A phenylalanine on one of the target's helices sat among side chains from both chains of the starting antibody Fv. The target was an RNA polymerase sigma-70 region 4 domain-containing protein from Acidaminobacter.

Target sequence: METENKLQTPEALESRIQVLLDRQLFDDTESNLIRLRYGIGIEQPLPPSEIARVMKIKAKVLEALVDQVDRKIFNHLKNEL

Starting design: VH: QVQLTESGPGLVAPSQSLSITCTVSGFSLNSHFLHWVRQPPGKGLEWLVVISDEDTKVYNSALKSRLSISKDNSKSQVFLKMNSLQTDDTAMYYCARDKGFKYWGQGTTLTVSS VL: DIELTQSPATLSVTPGDSVSLSCRASQSVLNFLHWYQQKSHESPRLLIKYASESVSGIPSRFSGSGSGTDFTLSINSVETEDFGMYFCQQSLVFWYTFGGGTKLEIK

Backbone model:
């Protein structure tokens, strides 16, 4: 099976991630991270250091969580890739 | 320790196919993404393809018709195949891990020449 | 595809100078922008991830800034080992792209 990336703009990516959030594929912590990282429902996305501060977690914990979230998003969007 | 090692045929004639292998150690392909990136002599980097931890594949759109990627988790290997080679496919071919590529192989040179 | 345009193509400096390298994206990549250094006959080396985040083992004279479409890699007090190629790379839209590179060379 062939996968083609159809997410050509940040707006298209944001729309697809919002669908994943609405399907409740992420826990509250993951969802919060996704919104901050991808700028969903906020004025602009936050850099990792600001996310760590806002979420009150250590940088190493955030690094692992970011990796986990990014992989889940990538794999769930496989029909758009 | 994380290691990636590319291996391939070195020299291939035009119109033939390339098959190159990235052998990894120090991590599992079940938990990481693997990318192929190439660099023609004296030129910049060109991203080719990624295969995810769950076998989701995304190809460079300009090369998609000629590329395929697969992996064998039990052998810790990722395979790149490229068909219909031309002389401008001559390049160093690298594999790299994850999103911000901290880990790269040393590269393997492919020369396409008659 | 998202195009990344790096400028200048070549930057000639004297060791000790401070410099800035530019990467411009054809559309927003948020902060999903990474910087690499490549010396002759070597694999690329990750310098900065996610626009501005440090990478373990990289000297502190390297820093990154920017968001959206305009990004800058800054090298404070260039050292002789810093000469080489610099590439930016985006990872937002899943078919990652590299900029064309900036060559940093001794004046």
């Amino acid at each position: 099976m062939e996968t083609e990336n159809k997410l050509q703009t940040p707006e298209a990516l944001e729309s697809r991630i919002q669908v994943l959030l609405d399907r409740q594929l992420f826990d509250d912590t993951e969802s919060n991270l996704i919104r901050l990282r991808y700028g969903i429902g906020i004025e602009q996305p936050l850099p990792p250091s600001e996310i760590a501060r806002v979420m009150k977690i250590k940088a190493k914990v955030l690094e692992a969580l970011v990796d986990q979230v990014d992989r889940k998003i990538f794999n769930h969007l496989k029909n758009e890739l | 320790q994380v290691q990636l090692t590319e291996s391939g045929p070195g020299l291939v004639a035009p119109s033939q196919s390339l098959s190159i292998t990235c052998t990894v150690s120090g991590f599992s392909l079940n938990s990481h993404f693997l990318h192929w990136v190439r660099q023609p002599p004296g030129k910049g980097l060109e991203w080719l393809v990624v295969i995810s931890d769950e076998d989701t594949k995304v190809y460079n759109s300009a090369l998609k018709s000629r590329l395929s990627i697969s992996k064998d988790n039990s052998k810790s290997q990722v395979f790149l195949k490229m068909n219909s080679l031309q002389t401008d496919d001559t390049a160093m071919y690298y594999c790299a891990r994850d999103k911000g590529f901290k880990y790269w192989g040393q590269g393997t040179t492919l020369t396409v020449s008659s | 595809d998202i195009e990344l345009t790096q400028s200048p193509a070549t930057l000639s400096v004297t060791p000790g100078d401070s410099v800035s390298l530019s990467c411009r994206a054809s559309q927003s990549v948020l902060n999903f922008l990474h910087w690499y250094q490549q010396k002759s006959h070597e694999s690329p080396r990750l310098l900065i991830k996610y626009a501005s985040e440090s990478v373990s083992g990289i000297p502190s004279r390297f820093s990154g800034s920017g968001s959206g479409t305009d990004f800058t890699l800054s090298i404070n007090s260039v050292e002789t080992e810093d000469f080489g190629m610099y590439f930016c790379q985006q990872s937002l839209v899943f078919w990652y792209t590299f900029g064309g590179g900036t060559k940093l060379e001794i004046k």

All structures and changes in binding were computed, not measured. Binder residues are marked HC (heavy chain) or LC (light chain) and numbered sequentially along each chain; unmarked residues are the target's. Each design was made from the template, the best design so far.

## Design 1

For HC E54→H with LC F94→K, the predicted verdict was strongly unfavorable. HC E54 had rested against N75, and LC F94 against L7, F74 and L81. The variant could not be placed reliably, but lysine plausibly suited that hydrophobic patch poorly.

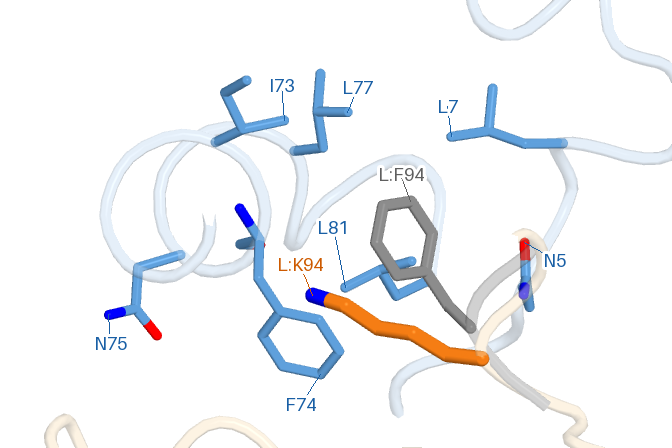
LC F94→K overlaid on the earlier pose near L7, F74 and L81, with the old side chain gray, the new one orange and target residues blue. Throughout, dashed lines are the polar contacts of just the one model drawn; a bond that most other predictions lack is treated as absent in the text.

## Design 2

LC N31→Y made the binder superior to the template in modelled binding. Asparagine had only grazed L46, P47 and P48, whereas tyrosine lay against P45, L46 and P47. Its broad ring probably suited this nonpolar loop. This design became the template.

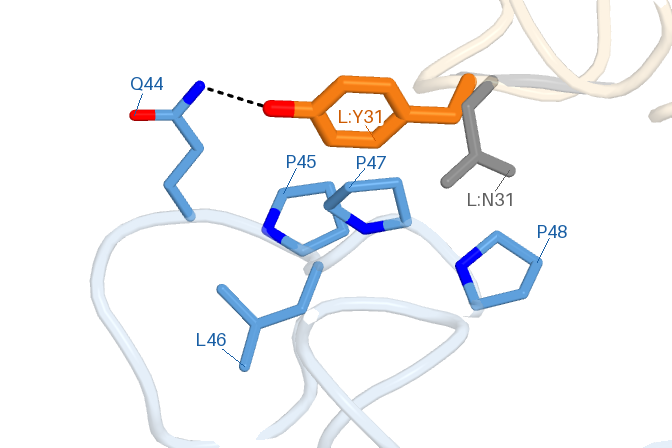
LC N31→Y beside P45, L46 and P47.

## Design 3

With HC T56→V and HC K99→G, computed binding was flat. Valine kept threonine's contacts with F74 and K78 and added N75. Glycine gave up a salt bridge to D70 but also removed a positive charge near R37, perhaps an even trade. Neither edit was kept.

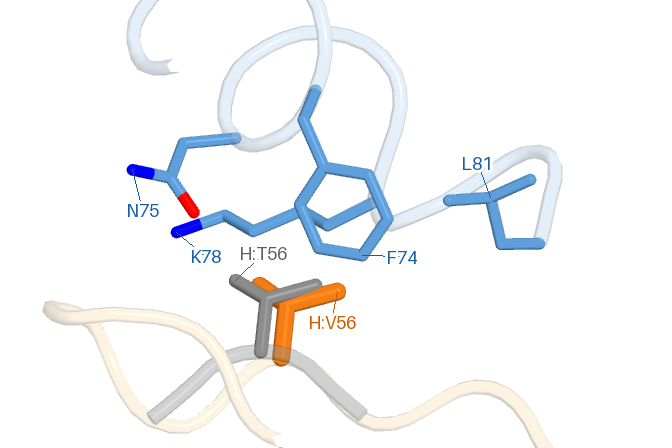
HC T56→V beside F74, N75 and K78.

## Design 4

LC Q27→S was not expected to alter affinity. The shorter serine nearly lost glutamine's contact with P10, suggesting that this contact mattered little. The template stood.

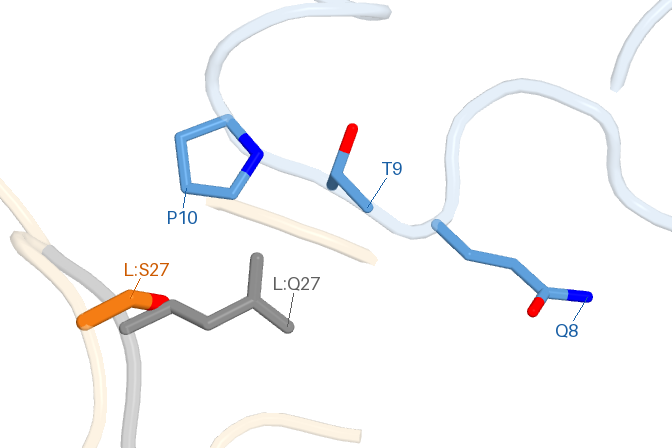
LC Q27→S near P10.

## Design 5

HC D53→K with LC V93→S was predicted to be highly detrimental. Aspartate had formed a salt bridge with R71 and a hydrogen bond with N75, while valine had touched Q8 and L13. No dependable pose emerged; repulsion from R71 and lost nonpolar contact were both possible causes.

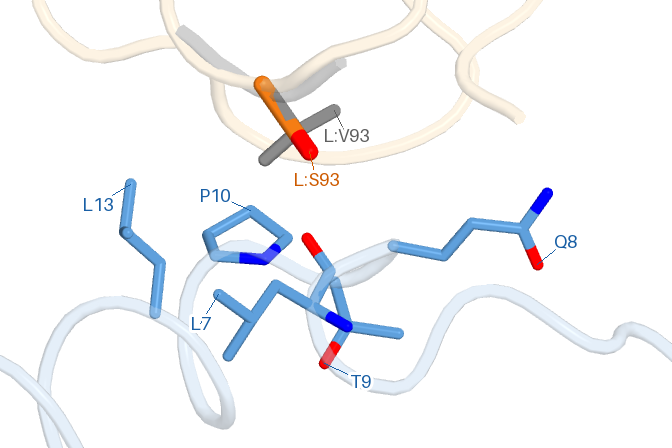
LC V93→S overlaid on the earlier pose near Q8 and L13.

## Design 6

For LC L30→N with LC L92→R, the computed verdict was unfavorable. Both leucines had touched Y38, and neither replacement did. Asparagine kept only P45, and arginine kept P10 but lost L13. LC Q27 also left P10. Stripping hydrophobic cover from Y38 and L13 was a likely cost.

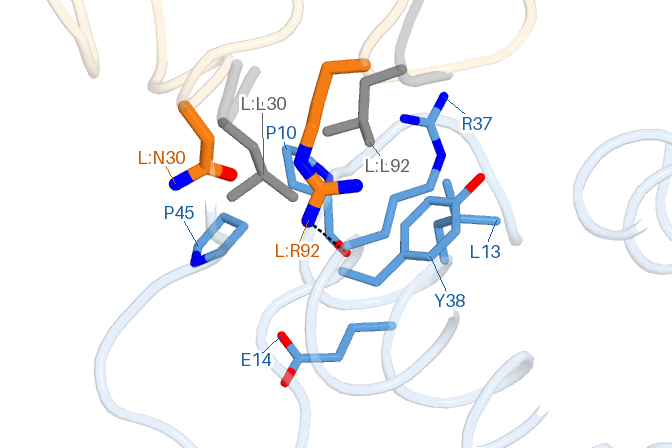
LC L30→N and LC L92→R around P10, L13, Y38 and P45.

## Design 7

LC Y31→V left predicted binding on par with the template, which was retained. Valine held only P47 of tyrosine's loop contacts. Elsewhere, LC I2 and LC E53 gained packing, while HC V50 left F74 and hydrogen bonds to N75 disappeared. A smaller nonpolar side chain apparently sufficed here.

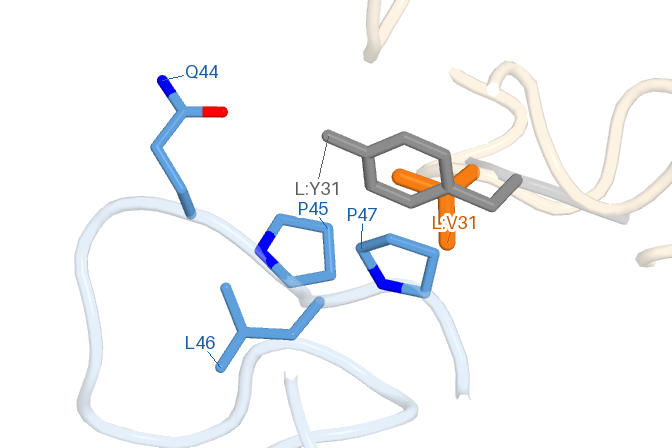
LC Y31→V beside P45, L46 and P47.

## Design 8

The computed effect of HC S52→M on binding was negative. Methionine still touched F74 but lacked serine's hydrogen bond to N75. Nearby, HC F33 lost R71, HC V50 lost F74 and HC E54 lost N75, suggesting that the longer side chain crowded a tight space.

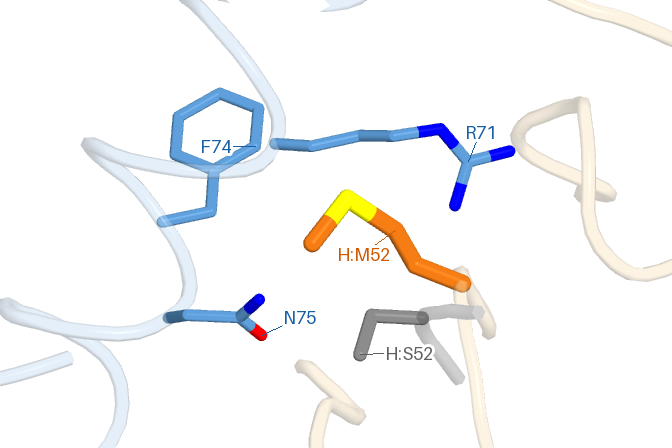
HC S52→M among R71, F74 and N75.

## Design 9

HC T56→Q with LC E53→N was expected to leave affinity about the same. Glutamine preserved contact with F74 and K78; asparagine kept P48 but lost a hydrogen bond to S49. LC Y50 lost its bond to R37, while the HC K57 backbone gained one to K78, possibly compensating. Neither edit was kept.

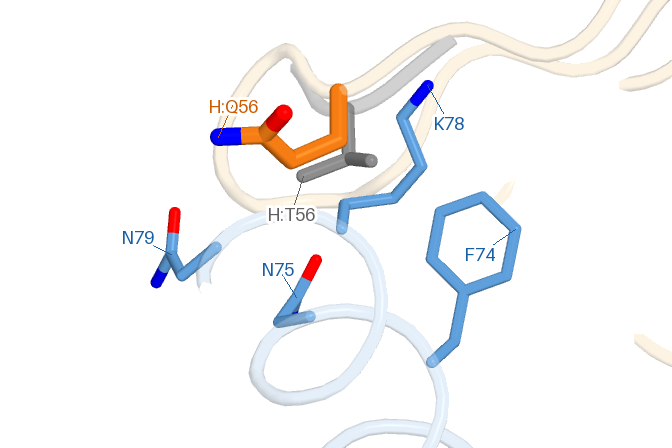
HC T56→Q beside F74 and K78.

## Design 10

HC S31→E with LC L30→K was predicted to benefit binding. HC position 31 scarcely reached R71 before or after. Lysine preserved leucine's packing against Y38 and P45, adding a salt bridge to E14 and a hydrogen bond to the Y38 backbone. LC I2 and LC V93 also gained P10. The contacts pointed to lysine's nonpolar stem and charged tip, although neither edit was tested alone. Both entered the template.

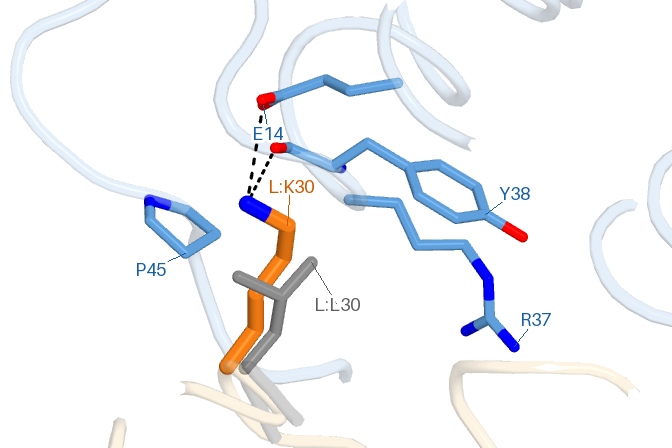
LC L30→K beside E14, Y38 and P45.

## Design 11

For HC T56→V with HC V58→A, the predicted verdict was favorable. The new valine added N75 to threonine's contacts with F74 and K78, while alanine maintained contact with F74. The pair may have fitted better around that ring, but the contacts hardly explained the gain, and HC T56→V had also appeared in a neutral design. Both edits were carried forward.

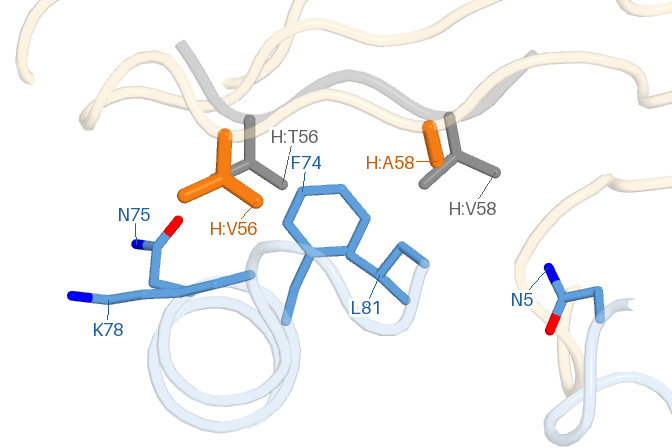
HC T56→V and HC V58→A around F74, N75 and K78.

## Design 12

LC L92→R with LC W95→P made the binder far inferior to the template in modelled binding. Arginine exchanged leucine's packing against L13 and Y38 for a salt bridge to E14, and proline lost tryptophan's contacts with N5 and Q8. LC K30 and LC F94 also lost packing. The new bridge apparently could not repay these losses, and proline may have distorted the loop.

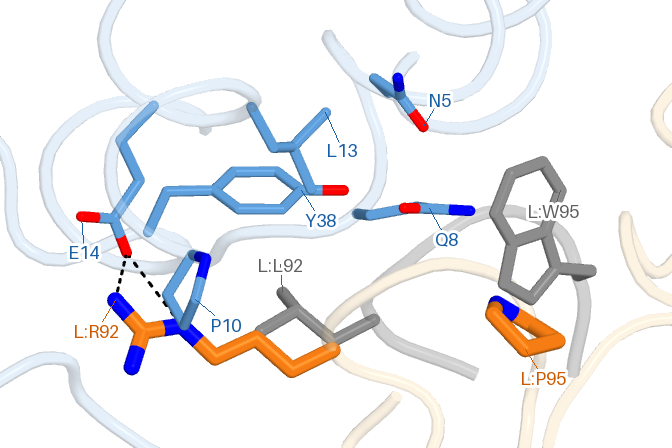
LC L92→R and LC W95→P near N5, Q8, L13, E14 and Y38.

## Design 13

With LC F32→E and LC W95→S, computed binding stayed level. Glutamate replaced aromatic packing against R37 and Y38 with a salt bridge to R37, while serine let go of N5 and Q8. Either the tryptophan contributed little or the bridge offset its loss. The template stood.

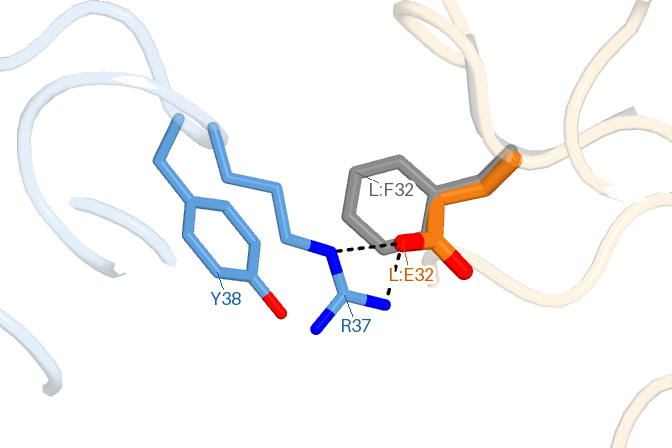
LC F32→E beside R37 and Y38.

## Design 14

HC S52→T was expected to lower affinity. Threonine kept both the F74 contact and the N75 hydrogen bond, although LC F94 lost L13. The local contacts did not explain the decline, but together with the methionine result it suggested little room beyond serine.

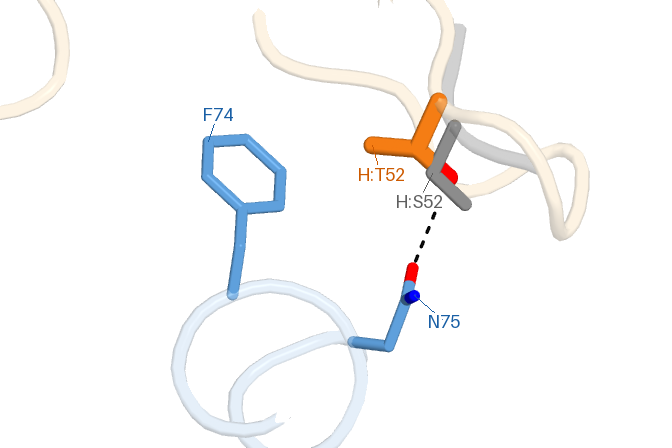
HC S52→T beside F74 and N75.

## Design 15

LC K30→E with LC Y31→F was predicted to be severely detrimental. Phenylalanine preserved tyrosine's loop contacts. Glutamate kept only P45, losing lysine's interactions with E14 and Y38. Charge reversal near the acidic E14 was the likelier cause, though it was not isolated.

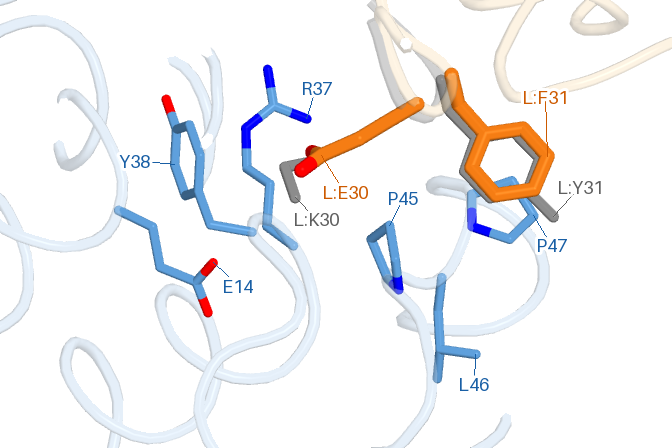
LC K30→E and LC Y31→F near E14, Y38 and P45 to P47.

## Design 16

For LC V93→L with LC F94→R, the computed verdict was unfavorable. Leucine kept T9 and added P10 and L13, but arginine touched only N5, abandoning phenylalanine's contacts with L13, F74, L77 and L81. As with lysine earlier, a charged side chain seemed a poor match for this patch. Neither edit was kept.

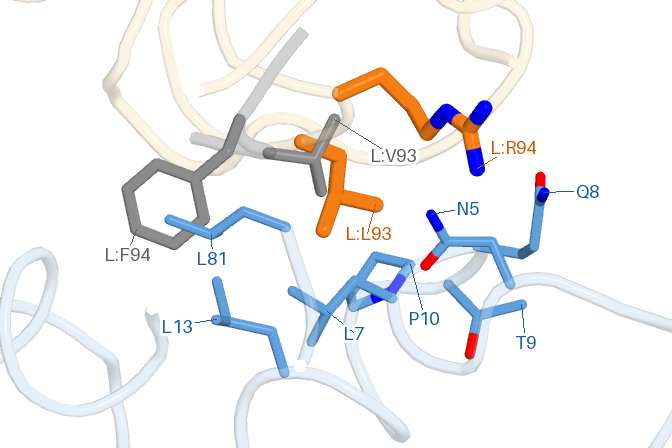
LC V93→L and LC F94→R near N5, P10, L13 and L81.

## What the target wants from a binder

Design 11 was the best overall, with predicted binding far better than the start. It carried HC S31→E, HC T56→V, HC V58→A, LC L30→K and LC N31→Y.

Final design: VH: QVQLTESGPGLVAPSQSLSITCTVSGFSLNEHFLHWVRQPPGKGLEWLVVISDEDVKAYNSALKSRLSISKDNSKSQVFLKMNSLQTDDTAMYYCARDKGFKYWGQGTTLTVSS VL: DIELTQSPATLSVTPGDSVSLSCRASQSVKYFLHWYQQKSHESPRLLIKYASESVSGIPSRFSGSGSGTDFTLSINSVETEDFGMYFCQQSLVFWYTFGGGTKLEIK

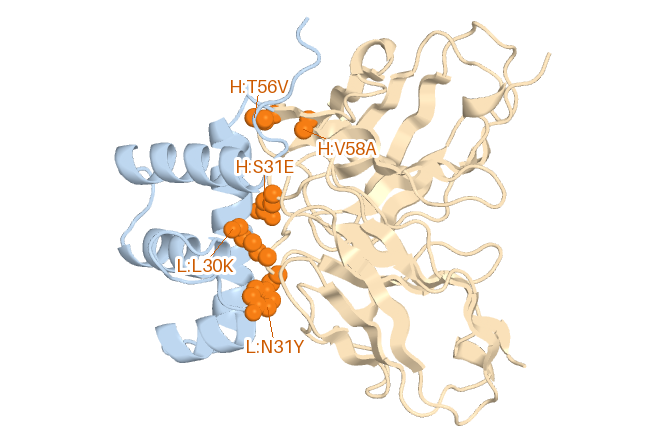
The final complex, with the target pale blue, the binder pale orange and side chains that differ from the start as orange spheres.

The predictions favored nonpolar cover around F74, supplied by HC F33, HC V50, HC V56, HC A58 and LC F94, which also reached L13, L77 and L81. Beside this patch, the small HC S52 and acidic HC D53 made hydrogen bonds to N75. Around Y38, the predictions favored a hydrophobic LC L92, a long, positive LC K30 reaching E14, and tyrosine or valine at LC position 31 against the proline-rich loop.

They disfavored enlarging HC S52. On the evidence of paired edits, they also disfavored positive charge at HC position 53 or LC positions 92 and 94, negative charge at LC position 30, and possibly proline at LC position 95. A new salt bridge accompanied a predicted gain only where the existing packing survived.